# A nanobody against the transcriptional regulator BetI

The starting design was a 124-residue nanobody (VHH) set against a largely helical surface of BetI, an HTH-type transcriptional regulator from Pseudomonadota.

Target sequence: MTSEPPETETPKPEGLRARKRQETLQRIAETGLRLFGERGYEATTLDAIAEAAGISRRTFFSYFRSKEEILLEWQMRGFSAQLRRAVLAQPADRAPIAVVRDAMLQLAAGIRAQEFISIDRVMRASETLQARKQATYALQERALHEALVERWPDPARSQALRLVAMVSLGAMRLAIEAWIQAGGDRGAAPFLEDAFAQIAAEVCGVGGPSPAA

Starting nanobody: QVQLVESGGGLVQAGDSLRVSCAGSGFKFYLYSLGWFRQAPGKEREFVASISLFGFTNYADSVRGRFTISRDNAESMMYLQMNSLKPEDTAVYYCAASLGGFFVPKDPLFYDYWGQGTQVTVSS

Computed backbone of the complex, before any changes:
């Protein structure tokens, strides 16, 4: 049995090991993305990625089960960083959920429907990526929550800000689903606006303008 | 250390074509979505065109059908072919790079690296 507490002055081997694993994961993903750009996604094999990354096929599978997972890894990194920038750029005097709505609208203005639909089809066809959906949602929630806490650092608000993050990402997922189902026309913004309006109406009880009488 | 350098700007007549280029160095060019922006005197910087890691493109309405963006990851180059130029296209053209994956934003806020710009002048 070990009774010794973790050392407070010396980094633990787990921390170094985790950092080295993350660095290797990133290097493999970057290698795959380079080859996708050079040779085409369909023509790039796992063996080619492993060889170019200087690792065995067995080592590759300890990081990624497919080349589709490389796409998801890179998408999540870019999305989280962009969303954080947009959240931090909103006017300071707005409610947190309005900040997230406006940040998502600002980000959505740049999304091409055809590109998004094509990538979504690749991801939907992958049983591996479907099985990782919950982990993906958790990563998005954490990133958005951290951005909100950076903006509103009062510890008493942290749980409420987490709720804002969860609700907003749920609205985004439903909005994107509806947008794709409609064929990707008209951009994503009207669908996002509608989803957040439904939160106001159905969850908060805030309706439209008061009737004249 | 990280550099984006535009070239190929100049003075042309309305209706002419011009190709501007952007060379990237000091970073892994193939990991970035790329964009062209422009800024006319007295105006805010505006989106012109973008291209994702996978070659998906987007254009401002004012240039759609006239401008073509492309990239060459092996040479770390991005290009903007500008046809049927108008005096309204006169601006400093900037290249930019974003680590946004396959999302290719139109808002300058989302771009990590910027060039110094190249002047394009279209006389009537």
């Amino acid at each position: 049995m070990t009774s010794e507490p973790p050392e407070t002055e010396t980094p633990k081997p787990e921390g170094l090991r985790a950092r080295k694993r993350q660095e290797t994961l990133q290097r493999i993903a970057e290698t795959g993305l380079r080859l996708f750009g050079e040779r085409g996604y369909e023509a790039t094999t796992l063996d080619a990625i492993a060889e170019a990354a200087g690792i065995s096929r067995r080592t590759f599978f300890s990081y990624f089960r497919s080349k589709e997972e490389i796409l998801l890894e890179w998408q999540m990194r870019g999305f989280s960083a962009q969303l954080r920038r947009a959240v931090l750029a909103q006017p300071a005097d707005r409610a947190p959920i309005a900040v997230v709505r406006d940040a998502m609208l600002q980000l959505a203005a740049g999304i091409r429907a055809q590109e998004f639909i094509s990538i979504d089809r690749v991801m939907r066809a992958s049983e591996t990526l479907q099985a990782r959906k919950q982990a993906t949602y958790a990563l998005q929630e954490r990133a958005l929550h951290e951005a909100l806490v950076e903006r509103w650092p009062d510890p008493a608000r942290s749980q409420a800000l987490r709720l804002v993050a969860m609700v907003s990402l749920g609205a985004m997922r439903l909005a994107i689903e509806a947008w794709i189902q409609a064929g990707g026309d008209r951009g994503a913004a009207p669908f996002l606006e509608d989803a957040f309006a439904q939160i106001a109406a159905e969850v908060c009880g805030v309706g439209g303008p008061s009737p004249a009488a | 250390q990280v550099q984006l350098v535009e070239s190929g700007g100049g003075l042309v007549q309305a209706g002419d074509s011009l190709r501007v280029s952007c060379a990237g160095s000091g970073f892994k060019f193939y990991l970035y979505s790329l964009g062209w922006f422009r800024q006319a005197p007295g105006k805010e910087r505006e989106f012109v065109a973008s291209i994702s890691l996978f070659g998906f493109t987007n254009y401002a309405d004012s240039v759609r059908g006239r401008f073509t963006i492309s990239r060459d990851n092996a040479e770390s180059m991005m290009y903007l072919q500008m046809n049927s130029l108008k005096p309204e296209d006169t601006a400093v053209y900037y290249c930019a790079a974003s680590l946004g994956g396959f999302f290719v934003p139109k808002d300058p806020l989302f771009y990590d690296y910027w060039g110094q710009g190249t002047q394009v002048t279209v006389s009537s």

Residues are numbered sequentially along each chain, without an antibody numbering scheme. All structures and effects on binding described here are a model's predictions, and none was measured.

CDR1 lay against the target's Glu30, Leu33, Arg34 and Trp74, while CDR2 reached target Phe36, Leu71, Arg112 and Glu115. CDR3 spread from the target's Trp74 and Gln75 across Gln82, Arg85 and Ala86 to the stretch between Gln106 and Ile119. Salt bridges joined binder Lys28 to target Glu30 and binder Asp112 to target Arg85.

In each round, a script made substitutions in the incumbent, the best design so far, and the variant was compared with it.

## Round 1: Y30F/G100D

Tyr30 in CDR1 rested against target Arg34, and Gly100 in CDR3 grazed target Gly78 and Gln82. Y30F/G100D rendered the binder neither more nor less potent in predicted binding, so the starting design stayed.

Phe30 kept Arg34 and added target Leu33, while binder Asp100 and Ser98 formed hydrogen bonds to target Gln82. The tyrosine hydroxyl appeared dispensable, and the added polar contacts may only have repaid the cost of displacing water.

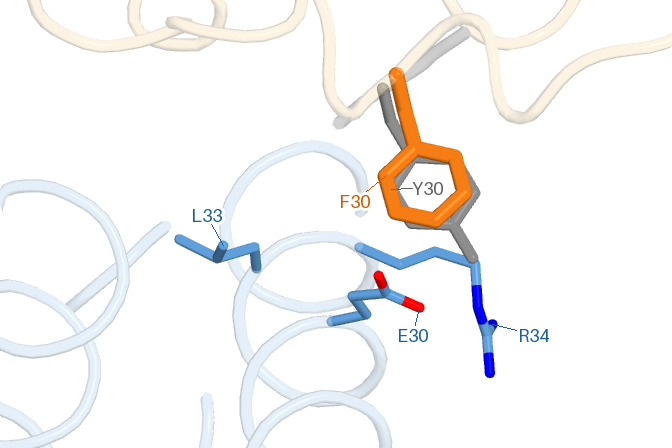
Y30F beside target Glu30, Leu33 and Arg34, with the old side chain gray, the new one orange and target residues blue. Throughout, dashed lines are the polar contacts of just the one model drawn; the text follows the consensus of the predictions, so the two can differ.

## Round 2: F54L

Phe54 in CDR2 packed against the target's Phe36 and Leu71. In terms of predicted binding, F54L was an improvement, and the variant became the incumbent.

Leu54 retained only Leu71, but binder Phe56 gained target Ile119 and binder Phe102 gained target Trp74. Binder Phe103 lost target Phe79 and Ile111, and binder Arg64 approached the like-charged target Arg112. A smaller hydrophobic side chain may have let the neighboring loops settle more favorably.

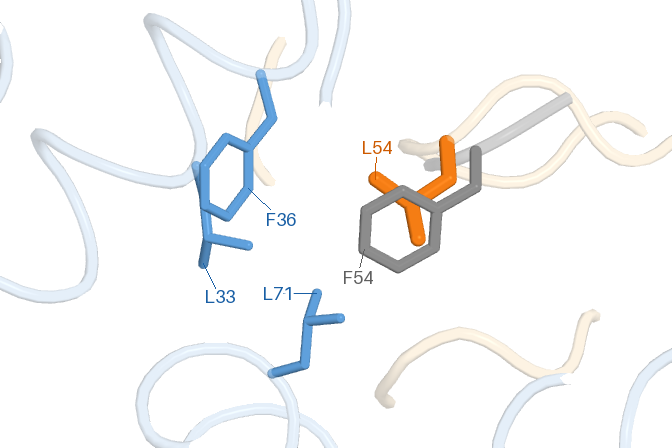
F54L with target Leu33, Phe36 and Leu71.

## Round 3: F110L

Phe110 in CDR3 sat among the target's Gln82, Ala86, Gln106 and Leu107. Modelled binding under F110L was severely impaired, and the variant was discarded.

Leu110 held the other partners but no longer reached Gln82. Binder Phe56 lost target Ile119, although binder Phe103 recovered target Ile111. Hydrophobicity alone seemed insufficient here: a broad, flat ring probably filled the space between the target's helices as a branched chain could not.

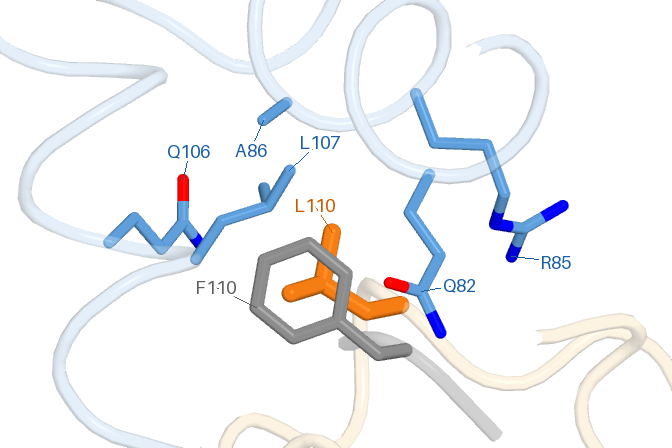
F110L with target Gln82, Arg85, Ala86, Gln106 and Leu107.

## Round 4: G100S/F103L

In CDR3, Gly100 barely met target Gly78 and Gln82, whereas Phe103 lay on target Gln75, Glu115, Phe116 and Ile119. With G100S/F103L, the binder was expected to bind much as before, and the incumbent stood.

Ser100 leaned on Gln82, and Leu103 exchanged Gln75 for target Ile111. Leucine apparently could serve this mostly nonpolar patch, though opposing effects of the two substitutions could not be excluded.

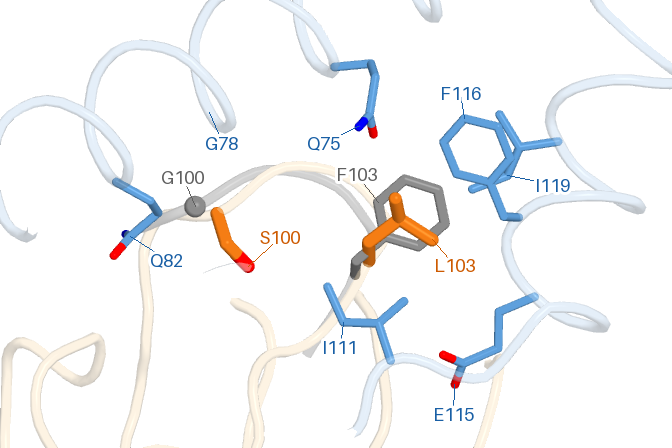
G100S/F103L with target Gln75, Gly78, Gln82, Ile111, Glu115, Phe116 and Ile119.

## Round 5: F103L/K106V

Phe103 still occupied the patch around target Phe116, and Lys106 in CDR3 only brushed target Gly110. Introduced into the incumbent, F103L/K106V produced a computed gain in binding, and both substitutions were carried forward.

Leu103 packed against target Ile111 and Phe116, Val106 against target Ala109 and Gly110, and binder Phe56 gained target Ser118. A compact nonpolar valine plausibly suited this target loop better than a flexible, charged lysine. Round 4 hinted that K106V mattered, but neither substitution was tested alone.

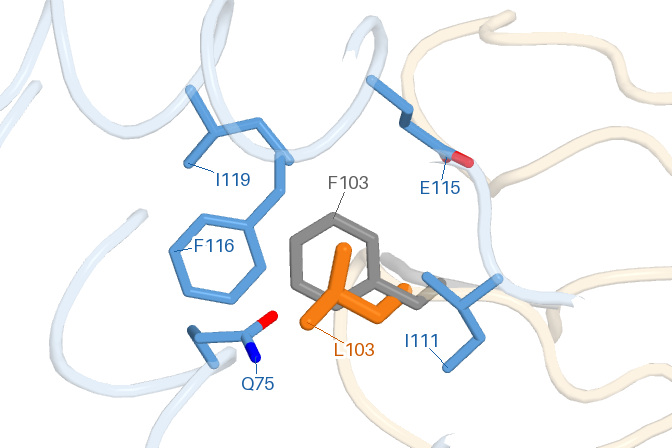
F103L with target Gln75, Ile111, Glu115, Phe116 and Ile119.

## Round 6: F110K/D112E

Binder Phe110 filled the site bordered by target Ala86 and Leu107, and binder Asp112 was paired with target Arg85. F110K/D112E rendered the binder far less potent in predicted binding and was rejected.

The variant could not be placed reliably on the target, so its contacts were unknown. Putting a charge where the ring had packed was the likelier cause, given round 3, although the longer acid may have contributed.

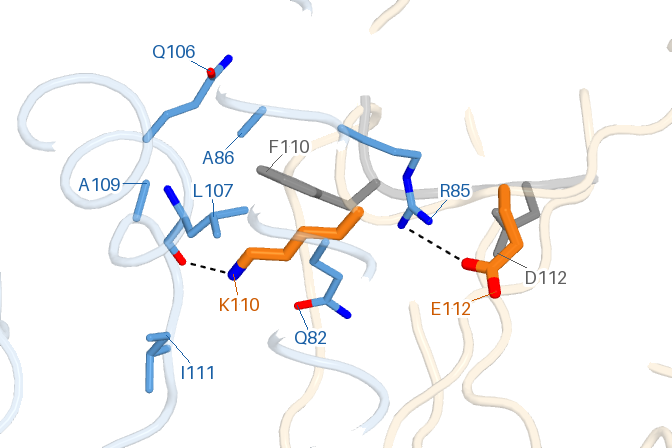
F110K/D112E with target Gln82, Arg85, Ala86, Gln106, Leu107, Ala109 and Ile111.

## Round 7: V106T/Y111L

Val106 rested on target Ala109 and Gly110, and Tyr111 in CDR3 made glancing contact with target Arg85. For modelled binding, V106T/Y111L was a large step backward, and the incumbent was retained.

Thr106 kept only Gly110, and Leu111 had no consistent partner. Binder Asn58 lost its hydrogen bond to the Gly110 backbone, while binder Phe56 and Phe102 lost target Ser118 and Leu33, respectively. Such scattered losses suggested a shifted fit, whether from threonine's polarity or from removing a ring that supported CDR3.

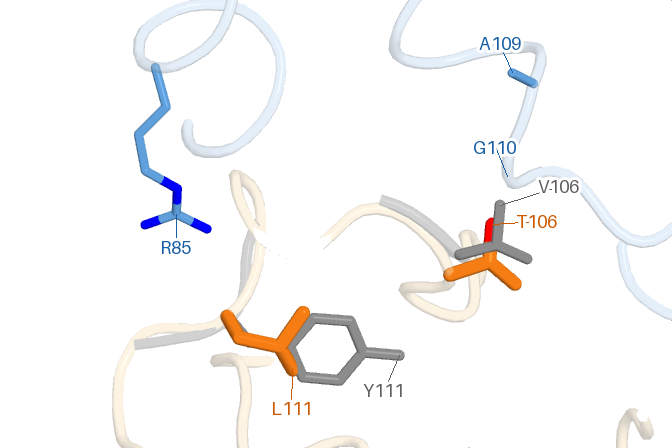
V106T/Y111L with target Arg85, Ala109 and Gly110.

## Round 8: S52A/Y111F

Ser52 in CDR2 by now only skimmed target Glu115, as binder Tyr111 did target Arg85. Predicted binding under S52A/Y111F was preserved, leaving the incumbent in place.

Ala52 made no lasting contact, Phe111 stayed at the edge of Arg85, and binder Pro105 gained target Leu107. Neither hydroxyl seemed necessary. The result was compatible with a supporting role for the ring at 111, without establishing one.

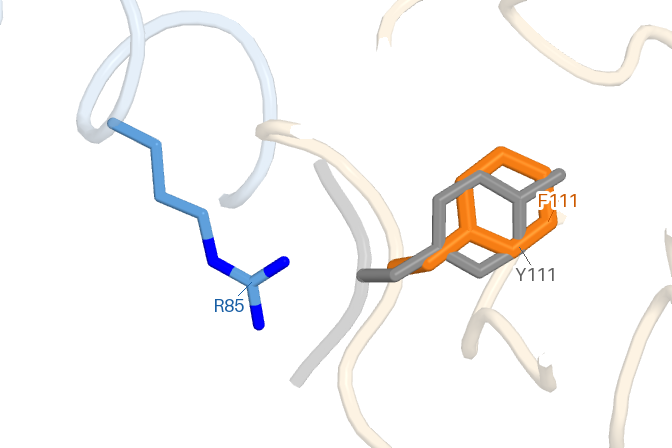
Y111F beside target Arg85.

## Round 9: S52T/D112W

Binder Ser52 lay at the fringe of target Glu115, and binder Asp112 formed the salt bridge to target Arg85. With S52T/D112W, the model suggested that the binder might well bind just as before, and neither substitution was kept.

Thr52 had no steady partner, while Trp112 spread over target Ala81, Gln82 and Arg85. Binder Phe56 lost target Ser118, and binder Phe102 lost target Leu33. Packing by the indole may have offset these losses and the missing charge pair.

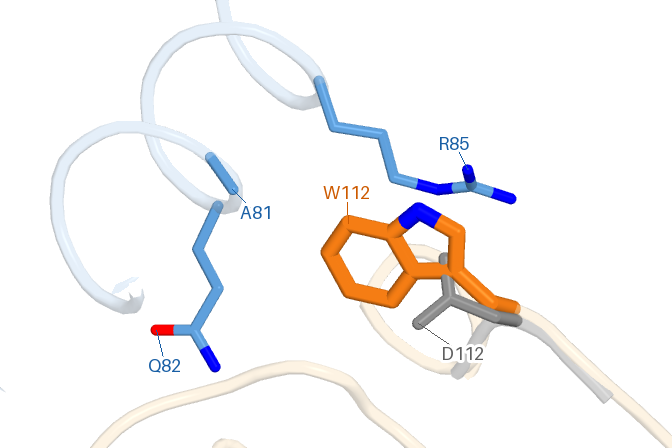
D112W with target Ala81, Gln82 and Arg85.

## Round 10: L109I/D112N

Leu109 in CDR3 packed on target Arg85, Ala86 and Ala89 and made a backbone hydrogen bond to Arg85, which also paired with binder Asp112. L109I/D112N produced no net change in computed binding and was not adopted.

Ile109 kept the hydrogen bond but packed against target Gln106 instead, and Asn112 scarcely touched Arg85. Binder Ser52 gained a hydrogen bond to target Glu115, and binder Pro105 met target Leu107. The salt bridge again looked replaceable, perhaps because water competes well for such charges.

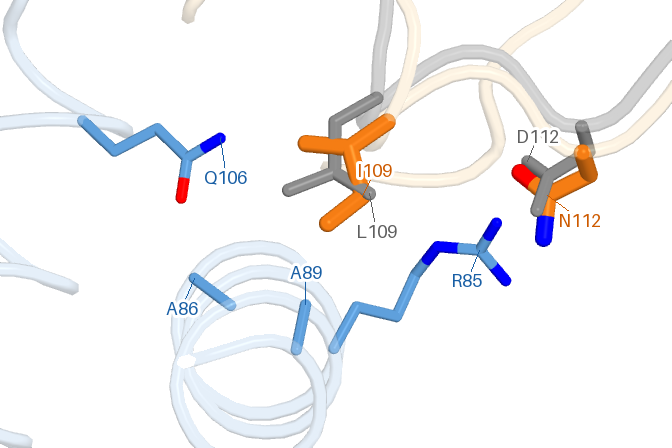
L109I/D112N with target Arg85, Ala86, Ala89 and Gln106.

## Round 11: S98R/F110Y

Ser98 in CDR3 lightly touched target Gln82, which binder Phe110 contacted along with target Ala86, Gln106 and Leu107. S98R/F110Y left the binder far less potent in the prediction, and the incumbent remained.

No trustworthy binding arrangement emerged. The snug phenylalanine site may have had no room for a hydroxyl, or the long arginine may have crowded Gln82 and repelled target Arg85. The pairing left these possibilities unresolved.

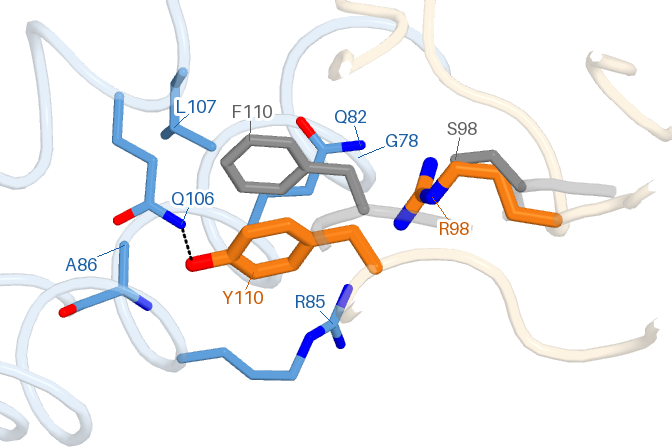
S98R/F110Y with target Gly78, Gln82, Arg85, Ala86, Gln106 and Leu107.

## Round 12: S52N/F102L

Binder Ser52 grazed target Glu115. Phe102 in CDR3 contacted target Leu33, Leu71, Trp74, Gln75 and Ile119, with a backbone hydrogen bond to Gln75. In predicted binding, S52N/F102L was an advance, and it became the new incumbent.

Asn52 only brushed Ile119, while Leu102 gave up Leu33 and Trp74 but kept the rest. Binder Leu103 gained Ile119 and its own backbone hydrogen bond to Gln75. Binder Arg64 packed against target Arg112, and binder Phe56 left Glu115. The smaller residue at 102 may have let CDR3 seat more closely, though a contribution from Asn52 remained possible.

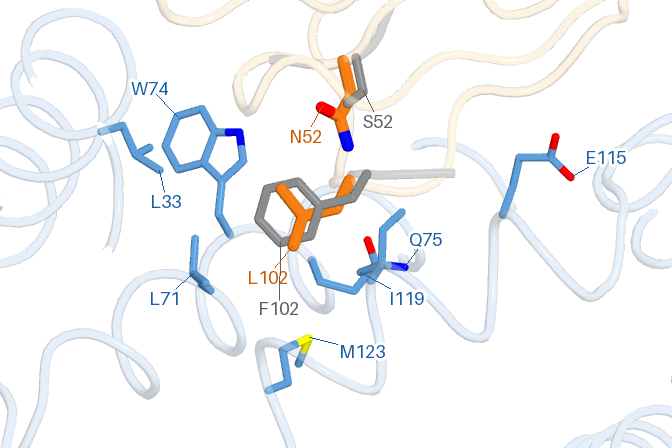
S52N/F102L with target Leu33, Leu71, Trp74, Gln75, Glu115, Ile119 and Met123.

## Round 13: G100T

Binder Gly100 now made a backbone hydrogen bond to target Trp74. Under G100T, computed binding was essentially unchanged, and glycine was retained.

Thr100 preserved that bond and packed on target Gln82, which binder Pro105 relinquished. Binder Phe110 added a backbone hydrogen bond to target Arg85. As with aspartate and serine earlier, there seemed to be room for a small side chain but little to gain from one.

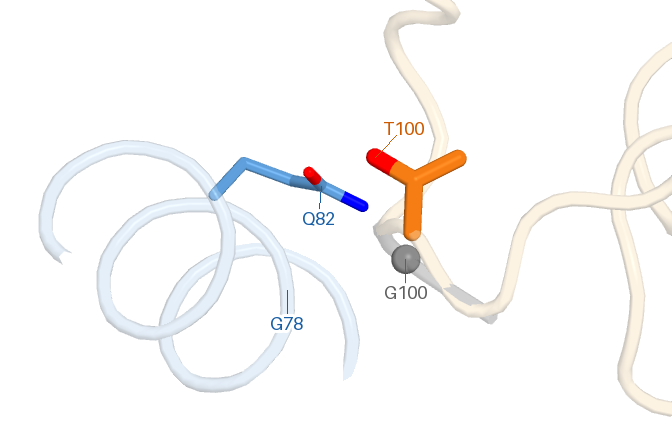
G100T with target Gly78 and Gln82.

## Round 14: L31Y/S98L

Leu31 in CDR1 nestled against target Glu30, Leu33 and Trp74, while binder Ser98 just reached target Gln82. With L31Y/S98L, the binder was expected to bind less avidly, and the variant was set aside.

Tyr31 kept leucine's partners and added hydrogen bonds to Glu30 and, through the backbone, Trp74. Leu98 packed on Gln82, and binder Phe110 made a backbone hydrogen bond to target Arg85, but binder Leu99 lost Trp74. Added bulk may have displaced that part of CDR3, though the contacts did not clearly explain the decline.

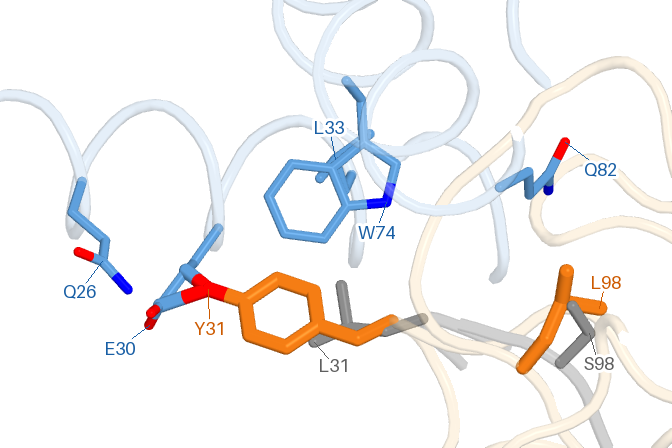
L31Y/S98L with target Gln26, Glu30, Leu33, Trp74 and Gln82.

## Round 15: L103K/D112G

Binder Leu103 packed on target Ile111, Phe116 and Ile119 and made a backbone hydrogen bond to target Gln75, while binder Asp112 bridged to target Arg85. L103K/D112G produced a loss in modelled binding and was dropped.

Lys103 kept Ile111 and Phe116 but lost Ile119 and the hydrogen bond, and Gly112 hardly met Arg85. Binder Val106 gained a backbone hydrogen bond with target Gly110, while binder Phe56, Arg64 and Pro105 each lost packing. Since the salt bridge had seemed replaceable, a charge in the hydrophobic patch was the stronger suspect, although glycine could also have loosened the loop.

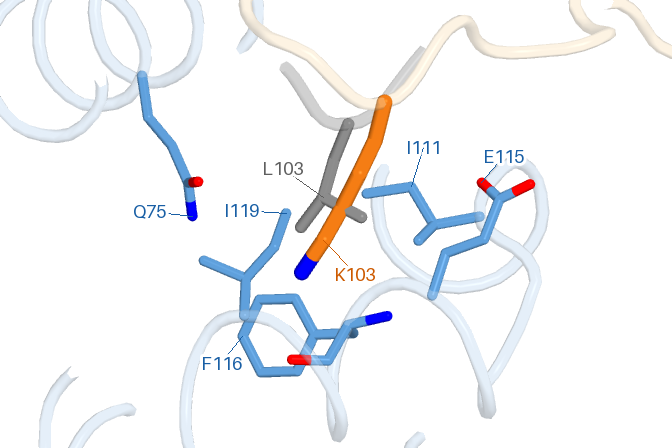
L103K with target Gln75, Ile111, Glu115, Phe116 and Ile119.

## Round 16: N58Y/L102M

Asn58 in CDR2 was hydrogen-bonded to the backbone of target Gly110 and rested on target Glu115. Binder Leu102 packed on target Leu71, Gln75 and Ile119, with its backbone hydrogen bond to Gln75. N58Y/L102M rendered the binder less potent in predicted binding, and the incumbent held.

Tyr58 lay against target Arg112 instead, and Met102 kept leucine's packing partners without the hydrogen bond. Binder Phe56 lost target Ser118, and binder Arg64 lost Arg112. Losing polar anchors in both loops probably outweighed the new aromatic contact, but the substitutions could not be judged separately.

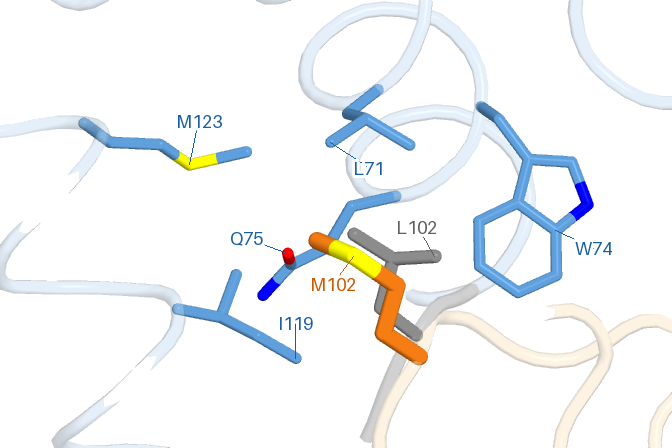
L102M with target Leu71, Trp74, Gln75, Ile119 and Met123.

## The final design and what BetI favors

The best design was the round 12 variant, carrying S52N/F54L/F102L/F103L/K106V. It was predicted to bind far better than the starting design, through a confidently modelled interface.

Final nanobody: QVQLVESGGGLVQAGDSLRVSCAGSGFKFYLYSLGWFRQAPGKEREFVASINLLGFTNYADSVRGRFTISRDNAESMMYLQMNSLKPEDTAVYYCAASLGGLLVPVDPLFYDYWGQGTQVTVSS

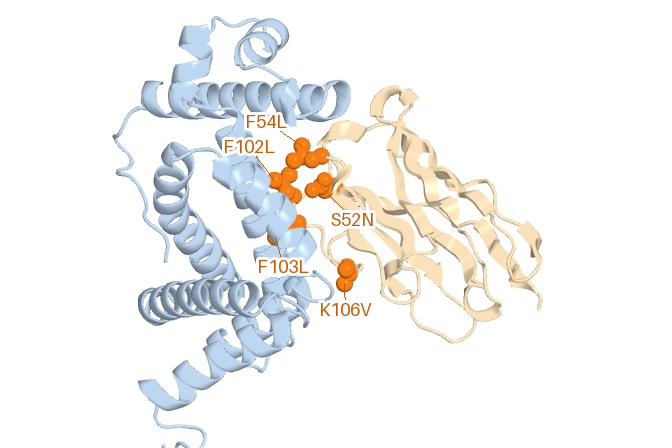
The whole final complex, with the target pale blue, the binder pale orange and side chains that differ from the start as orange spheres.

The predictions favored keeping phenylalanine at binder position 110, against target Gln82, Ala86, Gln106 and Leu107. Leucine alone caused a large predicted loss there, and the pairs containing lysine or tyrosine also fared very poorly.

Elsewhere they favored moderately sized aliphatic side chains on the binder: Leu54 at target Phe36 and Leu71, Leu102 at target Leu71 and Ile119, Leu103 at target Ile111, Phe116 and Ile119, and Val106 at target Gly110. Of these substitutions, only F54L was tested alone. Binder Leu31 and Leu99 packed on target Trp74, and binder Phe56 covered target Ser118, Ile119 and Val122.

Among polar contacts, the predictions supported preserving the backbone hydrogen bonds from binder residues 102 and 103 to target Gln75, and the bond from binder Asn58 to target Gly110. Binder positions 52, 100 and 112 accepted several side chains, so the salt bridge to target Arg85 appeared optional. On the evidence of paired substitutions, the changes to avoid in the binder were charges at 103 or 110, extra bulk at 31, 58 or 98, and a polar residue at 106 combined with loss of the ring at 111.